The target was a DUF465 domain-containing protein from Roseobacteraceae.

Target sequence: MKTKVLERVASVSARVNALKNRKSKLEGEIAAEEGRPAPDTLRLRHLKARKLLIRDQLARYEGVLRTLRPLAGHVAARQKGATG

Starting antibody Fv, with heavy (HC) and light (LC) chains each numbered sequentially: VH: EVQLVESGAEVKKPGASVKVSCKASGYTFTNVYIHWVRQAPGQRLEWMGWINPNSGGTKYSQKFQDRVTITRDTSASTAYMELSSLRSEDTAIYYCARGLEEDSSSGESGALAEFEYWGQGTLVTVSS VL: QSALTQPASVSGSPGQSITISCTGTSSDVGDLFAVSWFQQHPGKAPKLMLYDVIARPSGVSSRFSGSKSGNTASLTISGLQAEDEADYYCSSDESDNTVVFGGGTKLTVL

The two are predicted to dock like this:
């Protein structure tokens, strides 16, 4: 359905933005901990593991967007009377 | 301090509707999604839906989408969940919840199930 | 749309480690996304123990840890204590911005 494809692109895009923001916050926390006189190596491993999980999730969602965006553009063209 | 305070217990007959309120305090109400989750006695948690209080946008569980309506009143910092055509199986505790992160950008992370804050729960009993 | 499968019950003795599994049956992205774990004692609202698969909220003991492999997430409780006896629920967020809970696991501490 036309509306559902456009809604799906918007939902996945919002999720990607949320994950990018979370990744950026983690990068700041990692940098702050690495800059301490005696960094906590267990905390650093945990923060880096969280960052890697987010990278995996971003790659998957970006793949989903790569599939959906052409369909959304195709739907929009049909709504304007163009043949798809 | 973040608080979610729900309206009091309700007793309803089959076929009626119920509207539960969730008053938020201790944060900027429009910045964080409100989710609704219910639990029948001795049963699992069931997610019902969320509202983005900034836009009023909603998303509903497929199970409830024909009977649930989630709304908000931004001037009262209050979310509402209305469930219609009640059945005895709808007897449950209804919770409102919000995630641990505050997000001022339309709540991209607000749809996540990171529910750090819960209302006290509202018992809705549906009986003849 | 997805279902999350948890064992109905698990048990352990004080001091032991136990693991509760949460397996998805399908997902838009193939694997579980943004898994959270909740602890619920009788008569109380759920408490968030883990989010983002492995992250602990402030105040949650490091005895609680999480992991994920493929479409299965796990909650591990080490140094089991009597107070850990509760129901445990996993949740996952779908790419369409919906939420699903697992069926719950009753943990008994013997």

Every structure and binding outcome described here came from computation, and none was measured in an experiment.

The first mutant was HC p.Val32Pro/LC p.Phe33Leu. HC Val32 had no stable target contact, while LC Phe33 lay against target Gln57 and Tyr61. The mutant ranked better than the start and became the running best. LC Leu33 kept both partners, reached target Arg60 and added a backbone hydrogen bond to Gln57, although HC Glu101 lost its salt bridge to target Arg22. Leucine may have fitted more easily, but neither mutation was tested alone.

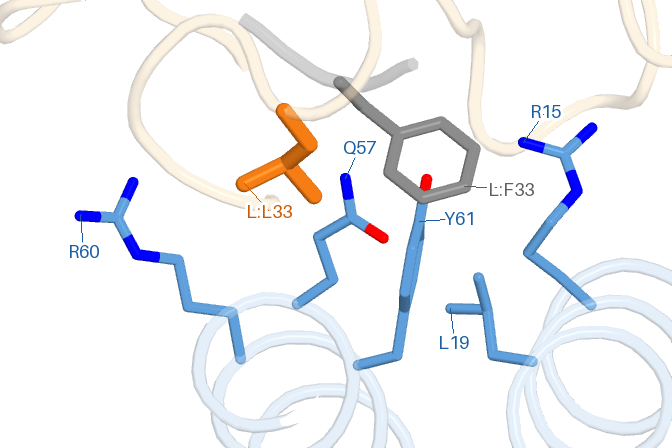
LC p.Phe33Leu near target Gln57, Arg60 and Tyr61, with the old side chain gray, the new one orange and target residues blue. Dashes in these pictures mark polar contacts in a single prediction; some don't hold up in repeat predictions, and the text doesn't count them.

HC p.Glu114Gln/LC p.Glu94Gln neutralized two glutamates, the first salt-bridged to target Arg22 and the second joined to target Arg15 by a backbone hydrogen bond. This pair ranked far worse than the running best. No reliable pose emerged, possibly because these arginines favored negatively charged partners.

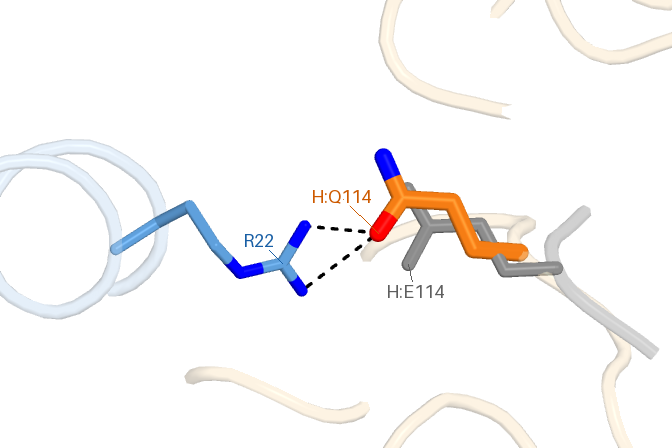
HC p.Glu114Gln beside target Arg22.

In CDR-H3, HC p.Glu108Tyr/HC p.Leu112Phe replaced residues resting on target Ala14 and Arg15, respectively. The pair was expected to enhance affinity and was carried forward. HC Tyr108 stayed on Ala14, while HC Phe112 spread across target Arg15, Ala18, Leu19 and Arg22. Wider coverage of this helix plausibly helped, although contacts elsewhere also shifted.

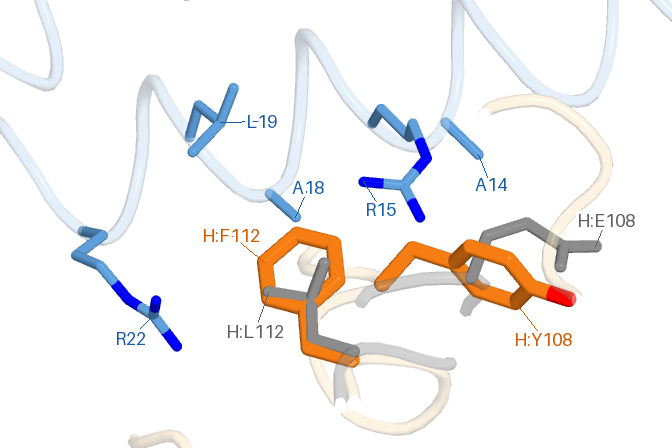
HC p.Glu108Tyr/HC p.Leu112Phe with target Ala14, Arg15, Ala18, Leu19 and Arg22.

HC p.Phe112Ser/LC p.Tyr51Asn exchanged that new ring and a framework tyrosine that grazed target Arg22 and Arg50. A large reduction in affinity was predicted. The antibody could not be placed with confidence, and serine was perhaps too small and polar to cover the helix.

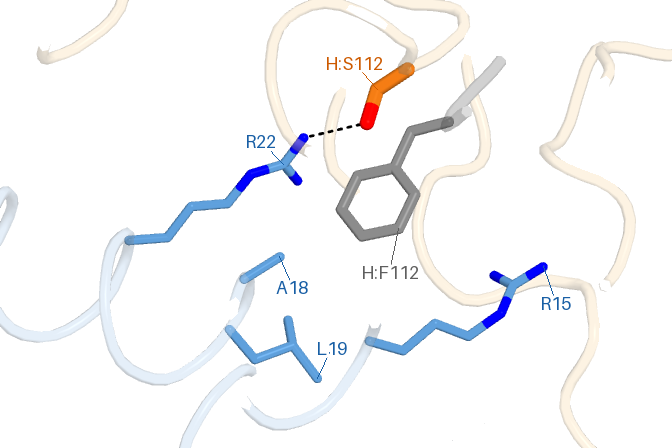
HC p.Phe112Ser facing target Arg15, Ala18, Leu19 and Arg22.

Next came HC p.Ser104Gln/HC p.Tyr108Leu/LC p.Ile54Thr. The serine had hydrogen-bonded to target Asn21, the tyrosine had touched target Ala14, and the isoleucine had nestled among target His46, Ala49, Arg50 and Leu53. The mutant ranked far worse and gave no dependable structure. A smaller, polar threonine may have filled the isoleucine's site poorly, though either HC mutation could have contributed.

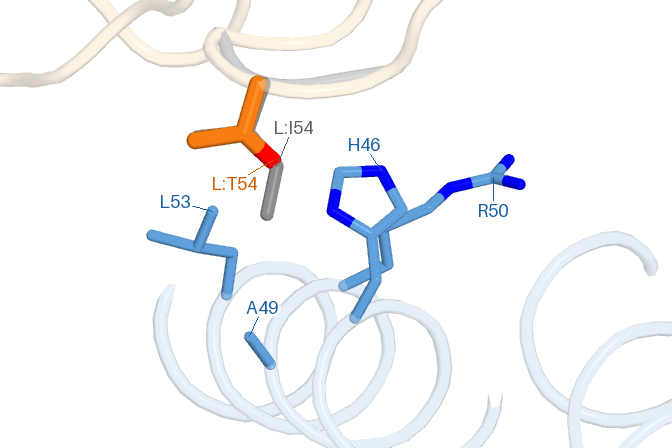
LC p.Ile54Thr, overlaid on the running best's pose, with target His46, Ala49, Arg50 and Leu53.

HC p.Phe112Arg/LC p.Tyr51His/LC p.Asp93Glu altered the helix-covering ring, the framework tyrosine near target Arg22 and Arg50, and an aspartate salt-bridged to target Arg15. These mutations were expected to reduce affinity sharply. The pose was uncertain, but an arginine introduced between target Arg15 and Arg22 would likely be repelled.

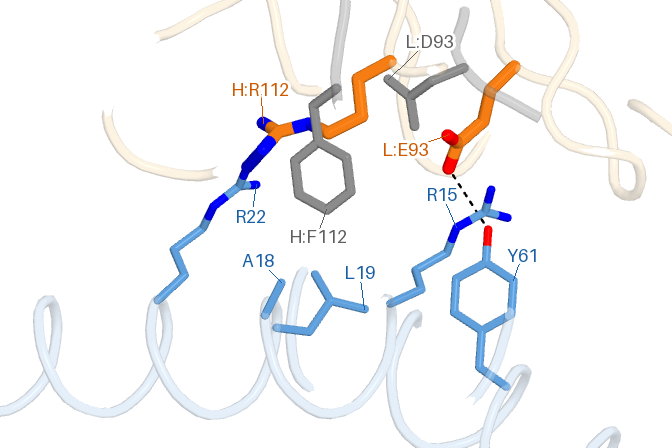
HC p.Phe112Arg/LC p.Asp93Glu near target Arg15, Leu19, Arg22 and Tyr61.

LC p.Leu33Phe/LC p.Asp96Gly reverted the leucine contacting target Gln57, Arg60 and Tyr61, and removed an aspartate that brushed target Ser11. It ranked worse. LC Phe33 kept the leucine's contacts, but LC Gly96 made no lasting ones, and LC Val29 lost its hold on target Arg60 and Tyr61. The bulkier ring may have displaced its own loop.

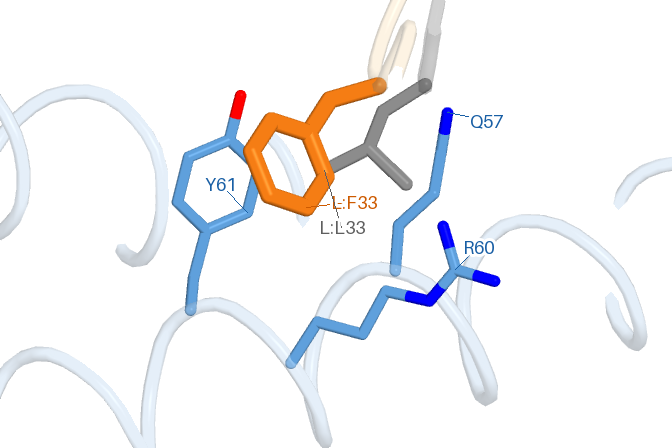
LC p.Leu33Phe against target Gln57, Arg60 and Tyr61.

In HC p.Glu102Trp/LC p.Asn97Tyr, aromatic residues replaced a glutamate salt-bridged to target Arg22 and an asparagine lightly touching target Ser11 and Arg15. The ranking was far worse, and the complex had no trustworthy geometry. Lost charge pairing, crowding or both could have been responsible.

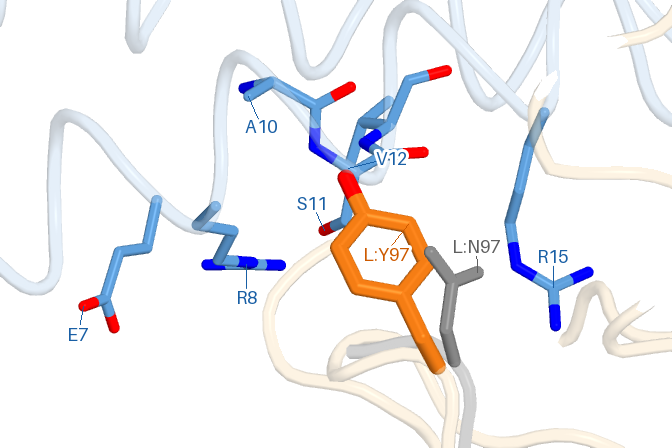
LC p.Asn97Tyr, overlaid on the running best's pose, near target Arg8, Ser11, Val12 and Arg15.

HC p.Phe112Met/LC p.Ser95Ala changed the ring spanning target Arg15 to Arg22 and a serine with a backbone hydrogen bond to target Ser11. Predicted affinity fell steeply. LC Ala95 preserved that bond, whereas HC Met112 held target Arg15 and Leu19 but lost Ala18 and Arg22, and contacts elsewhere disappeared too. A flexible hydrophobic chain seemed a poor substitute for a broad ring.

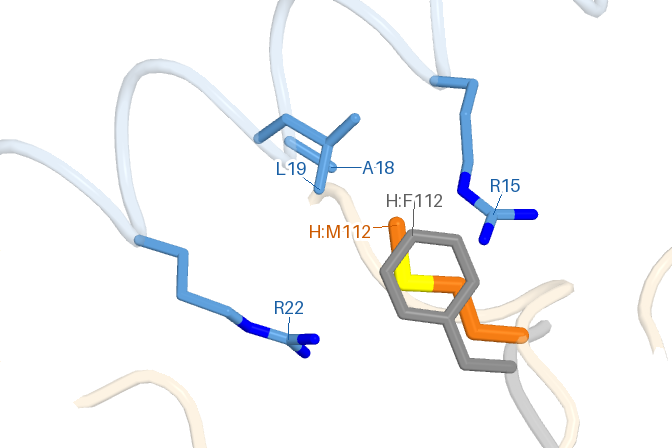
HC p.Phe112Met with target Arg15, Ala18, Leu19 and Arg22.

HC p.Ala111Phe/LC p.Ala34Ser/LC p.Ser95Leu involved, in order, an alanine with no steady partner, an alanine skimming target Gln57, and the serine bonded to target Ser11. This mutant ranked better and became the running best. HC Phe111 settled on target Ala14 and Arg15, LC Leu95 met target Val12 and Tyr61, and LC Ser34 remained peripheral. LC Asn97 also gained hydrogen bonds to target Ser11 and Arg15. The added nonpolar packing probably helped, although no single mutation could be credited.

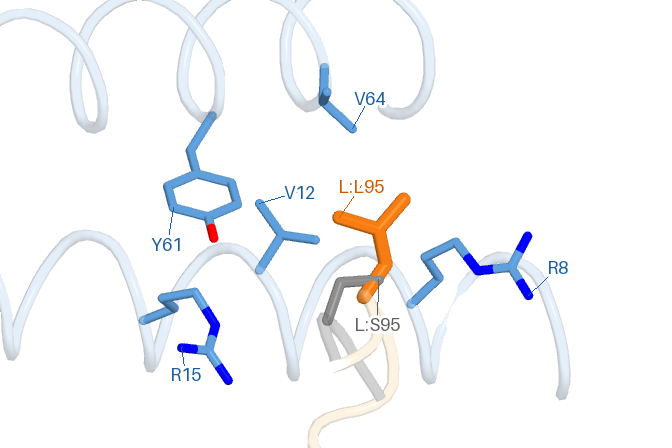
LC p.Ser95Leu among target Arg8, Val12, Arg15, Tyr61 and Val64.

LC p.Leu33Asp/LC p.Asp93Leu swapped the leucine lying on target Arg60 and Tyr61 with the aspartate paired to target Arg15. The swap was expected to reduce affinity. LC Asp33 gained a salt bridge to Arg60 and a hydrogen bond to Tyr61, while LC Leu93 touched Arg15 without balancing its charge. The new polar contacts apparently did not repay the lost bridge.

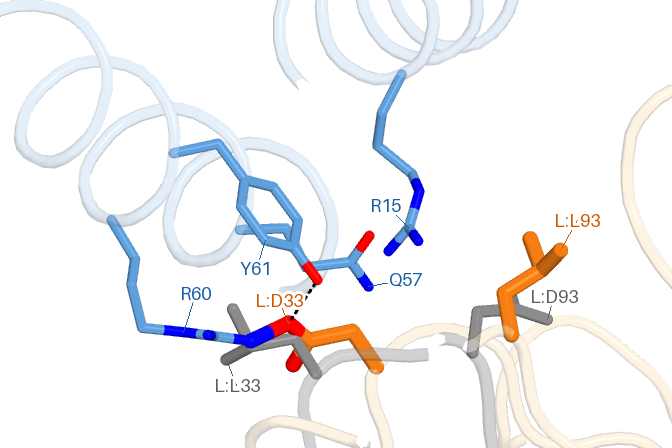
LC p.Leu33Asp/LC p.Asp93Leu with target Arg15, Gln57, Arg60 and Tyr61.

HC p.Glu114Ala/LC p.Arg56Leu/LC p.Asp93Ser replaced the acids paired with target Arg22 and Arg15, plus an arginine at the edge of target His46. It ranked far worse. HC Ala114 lost steady contact, LC Ser93 offered Arg15 only a hydrogen bond, and LC Leu56 stayed marginal. Losing both salt bridges was the likeliest cause.

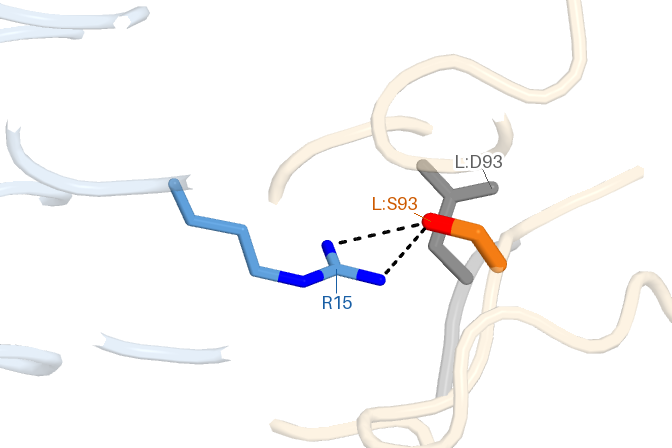
LC p.Asp93Ser beside target Arg15.

LC p.Leu33Gly/LC p.Leu95Ser changed two leucines flanking target Tyr61, which also touched target Arg60 and Val12, respectively. Lower affinity was predicted. LC Gly33 retained only the backbone bond to target Gln57, LC Ser95 hydrogen-bonded to target Arg8, and LC Asp93 lost its salt bridge. Nonpolar bulk around Tyr61 appeared to support this part of the interface.

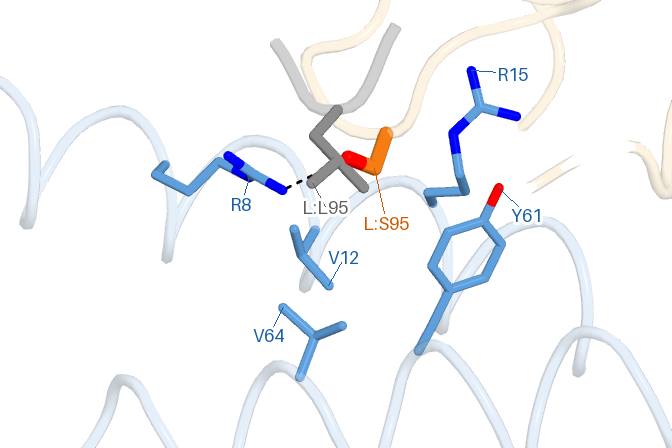
LC p.Leu95Ser near target Arg8, Val12 and Tyr61.

With HC p.Phe111Leu/LC p.Ser34Gly, the changes fell on the ring over target Ala14 and Arg15 and a serine just reaching target Arg15 and Gln57. The result ranked far worse. HC Leu111 made no persistent contact, LC Gly34 only grazed Gln57, and LC Asn97 let go of target Ser11. Leucine may have lacked the ring's reach, and glycine may have loosened CDR-L1.

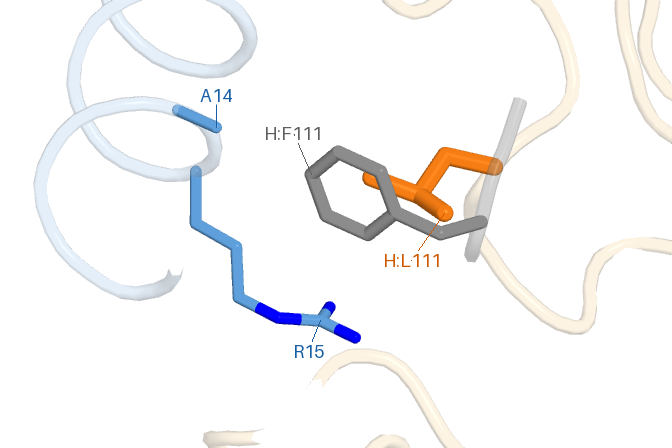
HC p.Phe111Leu with target Ala14 and Arg15.

In CDR-L2, LC p.Val53Ala/LC p.Arg56Gly shortened a valine resting on target Leu53 and the arginine near target His46. The mutant ranked worse. LC Ala53 scarcely reached Leu53, LC Gly56 had no stable partner, and LC Ile54 no longer packed against His46, suggesting a looser fit along the loop.

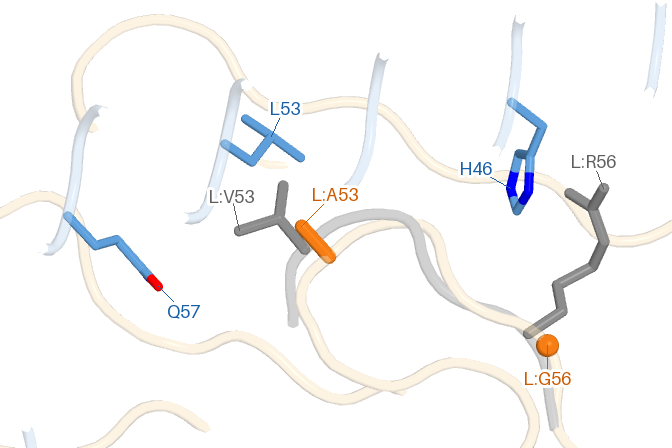
LC p.Val53Ala/LC p.Arg56Gly near target His46, Leu53 and Gln57.

HC p.Ser106His/HC p.Glu114Gly/LC p.Asp96Tyr replaced a serine without regular contacts, a glutamate paired with target Arg22, and the aspartate brushing target Ser11. The combination was expected to reduce affinity greatly. No convincing pose was found, but the result matched those of the other mutants lacking HC Glu114, again implicating its charge.

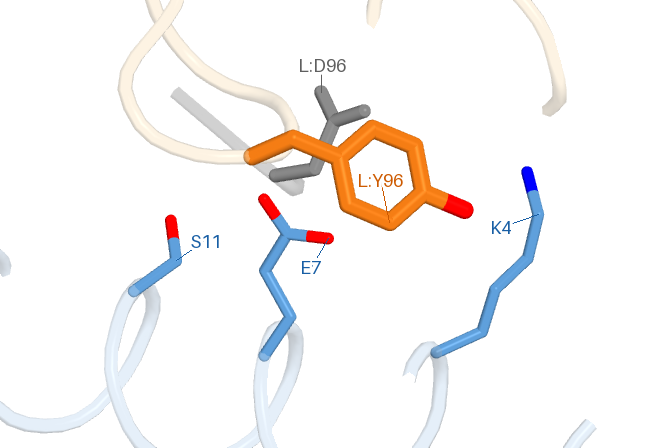
LC p.Asp96Tyr near target Lys4, Glu7 and Ser11.

HC p.Ser109Met/LC p.Glu94Tyr altered residues in glancing contact with target Ala18 and Arg15, respectively. The ranking was essentially unchanged, so the running best stayed. HC Met109 grazed target Ala14, and LC Tyr94 made a backbone hydrogen bond to Arg15. HC Phe111 shifted onto target Ala18 and Leu19 while HC Phe112 lost Arg15 and Leu19, so gains and losses may have cancelled. The charge of LC Glu94 appeared dispensable.

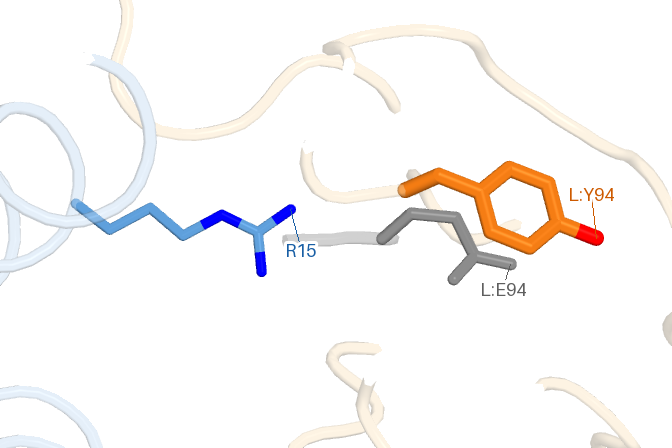
LC p.Glu94Tyr beside target Arg15.

HC p.Tyr108Leu/HC p.Phe112Glu exchanged the tyrosine, by then resting on target Ala18, and the ring covering target Arg15, Ala18, Leu19 and Arg22. This mutant ranked far worse, and its placement was unresolved. Despite the nearby arginines, an acid seemingly could not replace the ring's packing, although losing the tyrosine may also have mattered.

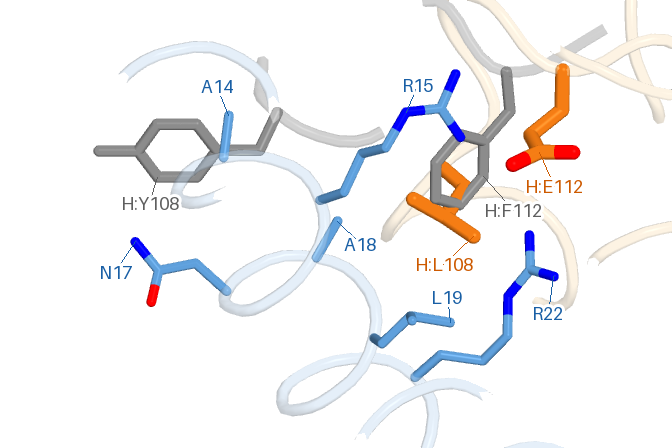
HC p.Tyr108Leu/HC p.Phe112Glu with target Ala14, Arg15, Ala18, Leu19 and Arg22.

The overall best design carried HC p.Val32Pro/HC p.Glu108Tyr/HC p.Ala111Phe/HC p.Leu112Phe/LC p.Phe33Leu/LC p.Ala34Ser/LC p.Ser95Leu. It ranked far better than the start, and its interface was predicted with confidence.

Final sequence: VH: EVQLVESGAEVKKPGASVKVSCKASGYTFTNPYIHWVRQAPGQRLEWMGWINPNSGGTKYSQKFQDRVTITRDTSASTAYMELSSLRSEDTAIYYCARGLEEDSSSGYSGFFAEFEYWGQGTLVTVSS VL: QSALTQPASVSGSPGQSITISCTGTSSDVGDLLSVSWFQQHPGKAPKLMLYDVIARPSGVSSRFSGSKSGNTASLTISGLQAEDEADYYCSSDELDNTVVFGGGTKLTVL

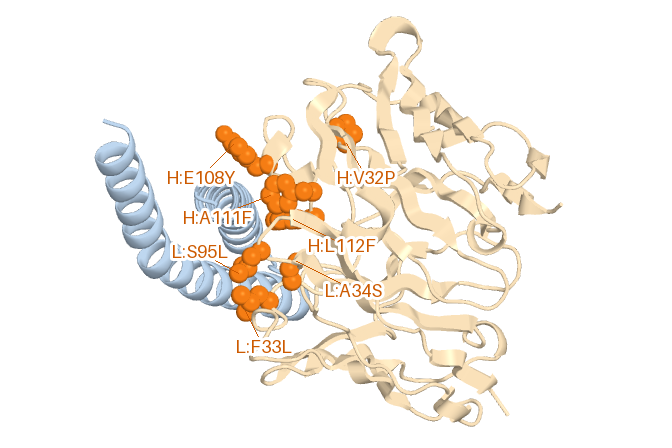
The whole final complex, with the target pale blue, the binder pale orange and side chains that differ from the start as orange spheres.

Against this helical, arginine-rich surface, the predictions favored broad nonpolar packing combined with well-placed acids. The packing came from phenylalanines at HC 111 and 112 over the target helix from Ala14 to Arg22, leucines at LC 33 and 95 around target Tyr61, and the branched LC Val53 and Ile54 near target Leu53. Among the acids, HC Glu102, HC Glu114 and LC Asp52 paired with target Arg22, LC Asp93 with target Arg15, and LC Asp31 with target Arg60.

The predictions disfavored nonaromatic replacements at HC 111 or 112, smaller or polar residues at the LC packing positions, and loss of the acids at HC 102, HC 114 or LC 93, even when new polar contacts formed elsewhere. Because every mutant combined mutations, these preferences remained inferences, best supported at HC Phe112 and HC Glu114, where every mutant that replaced either residue ranked far worse.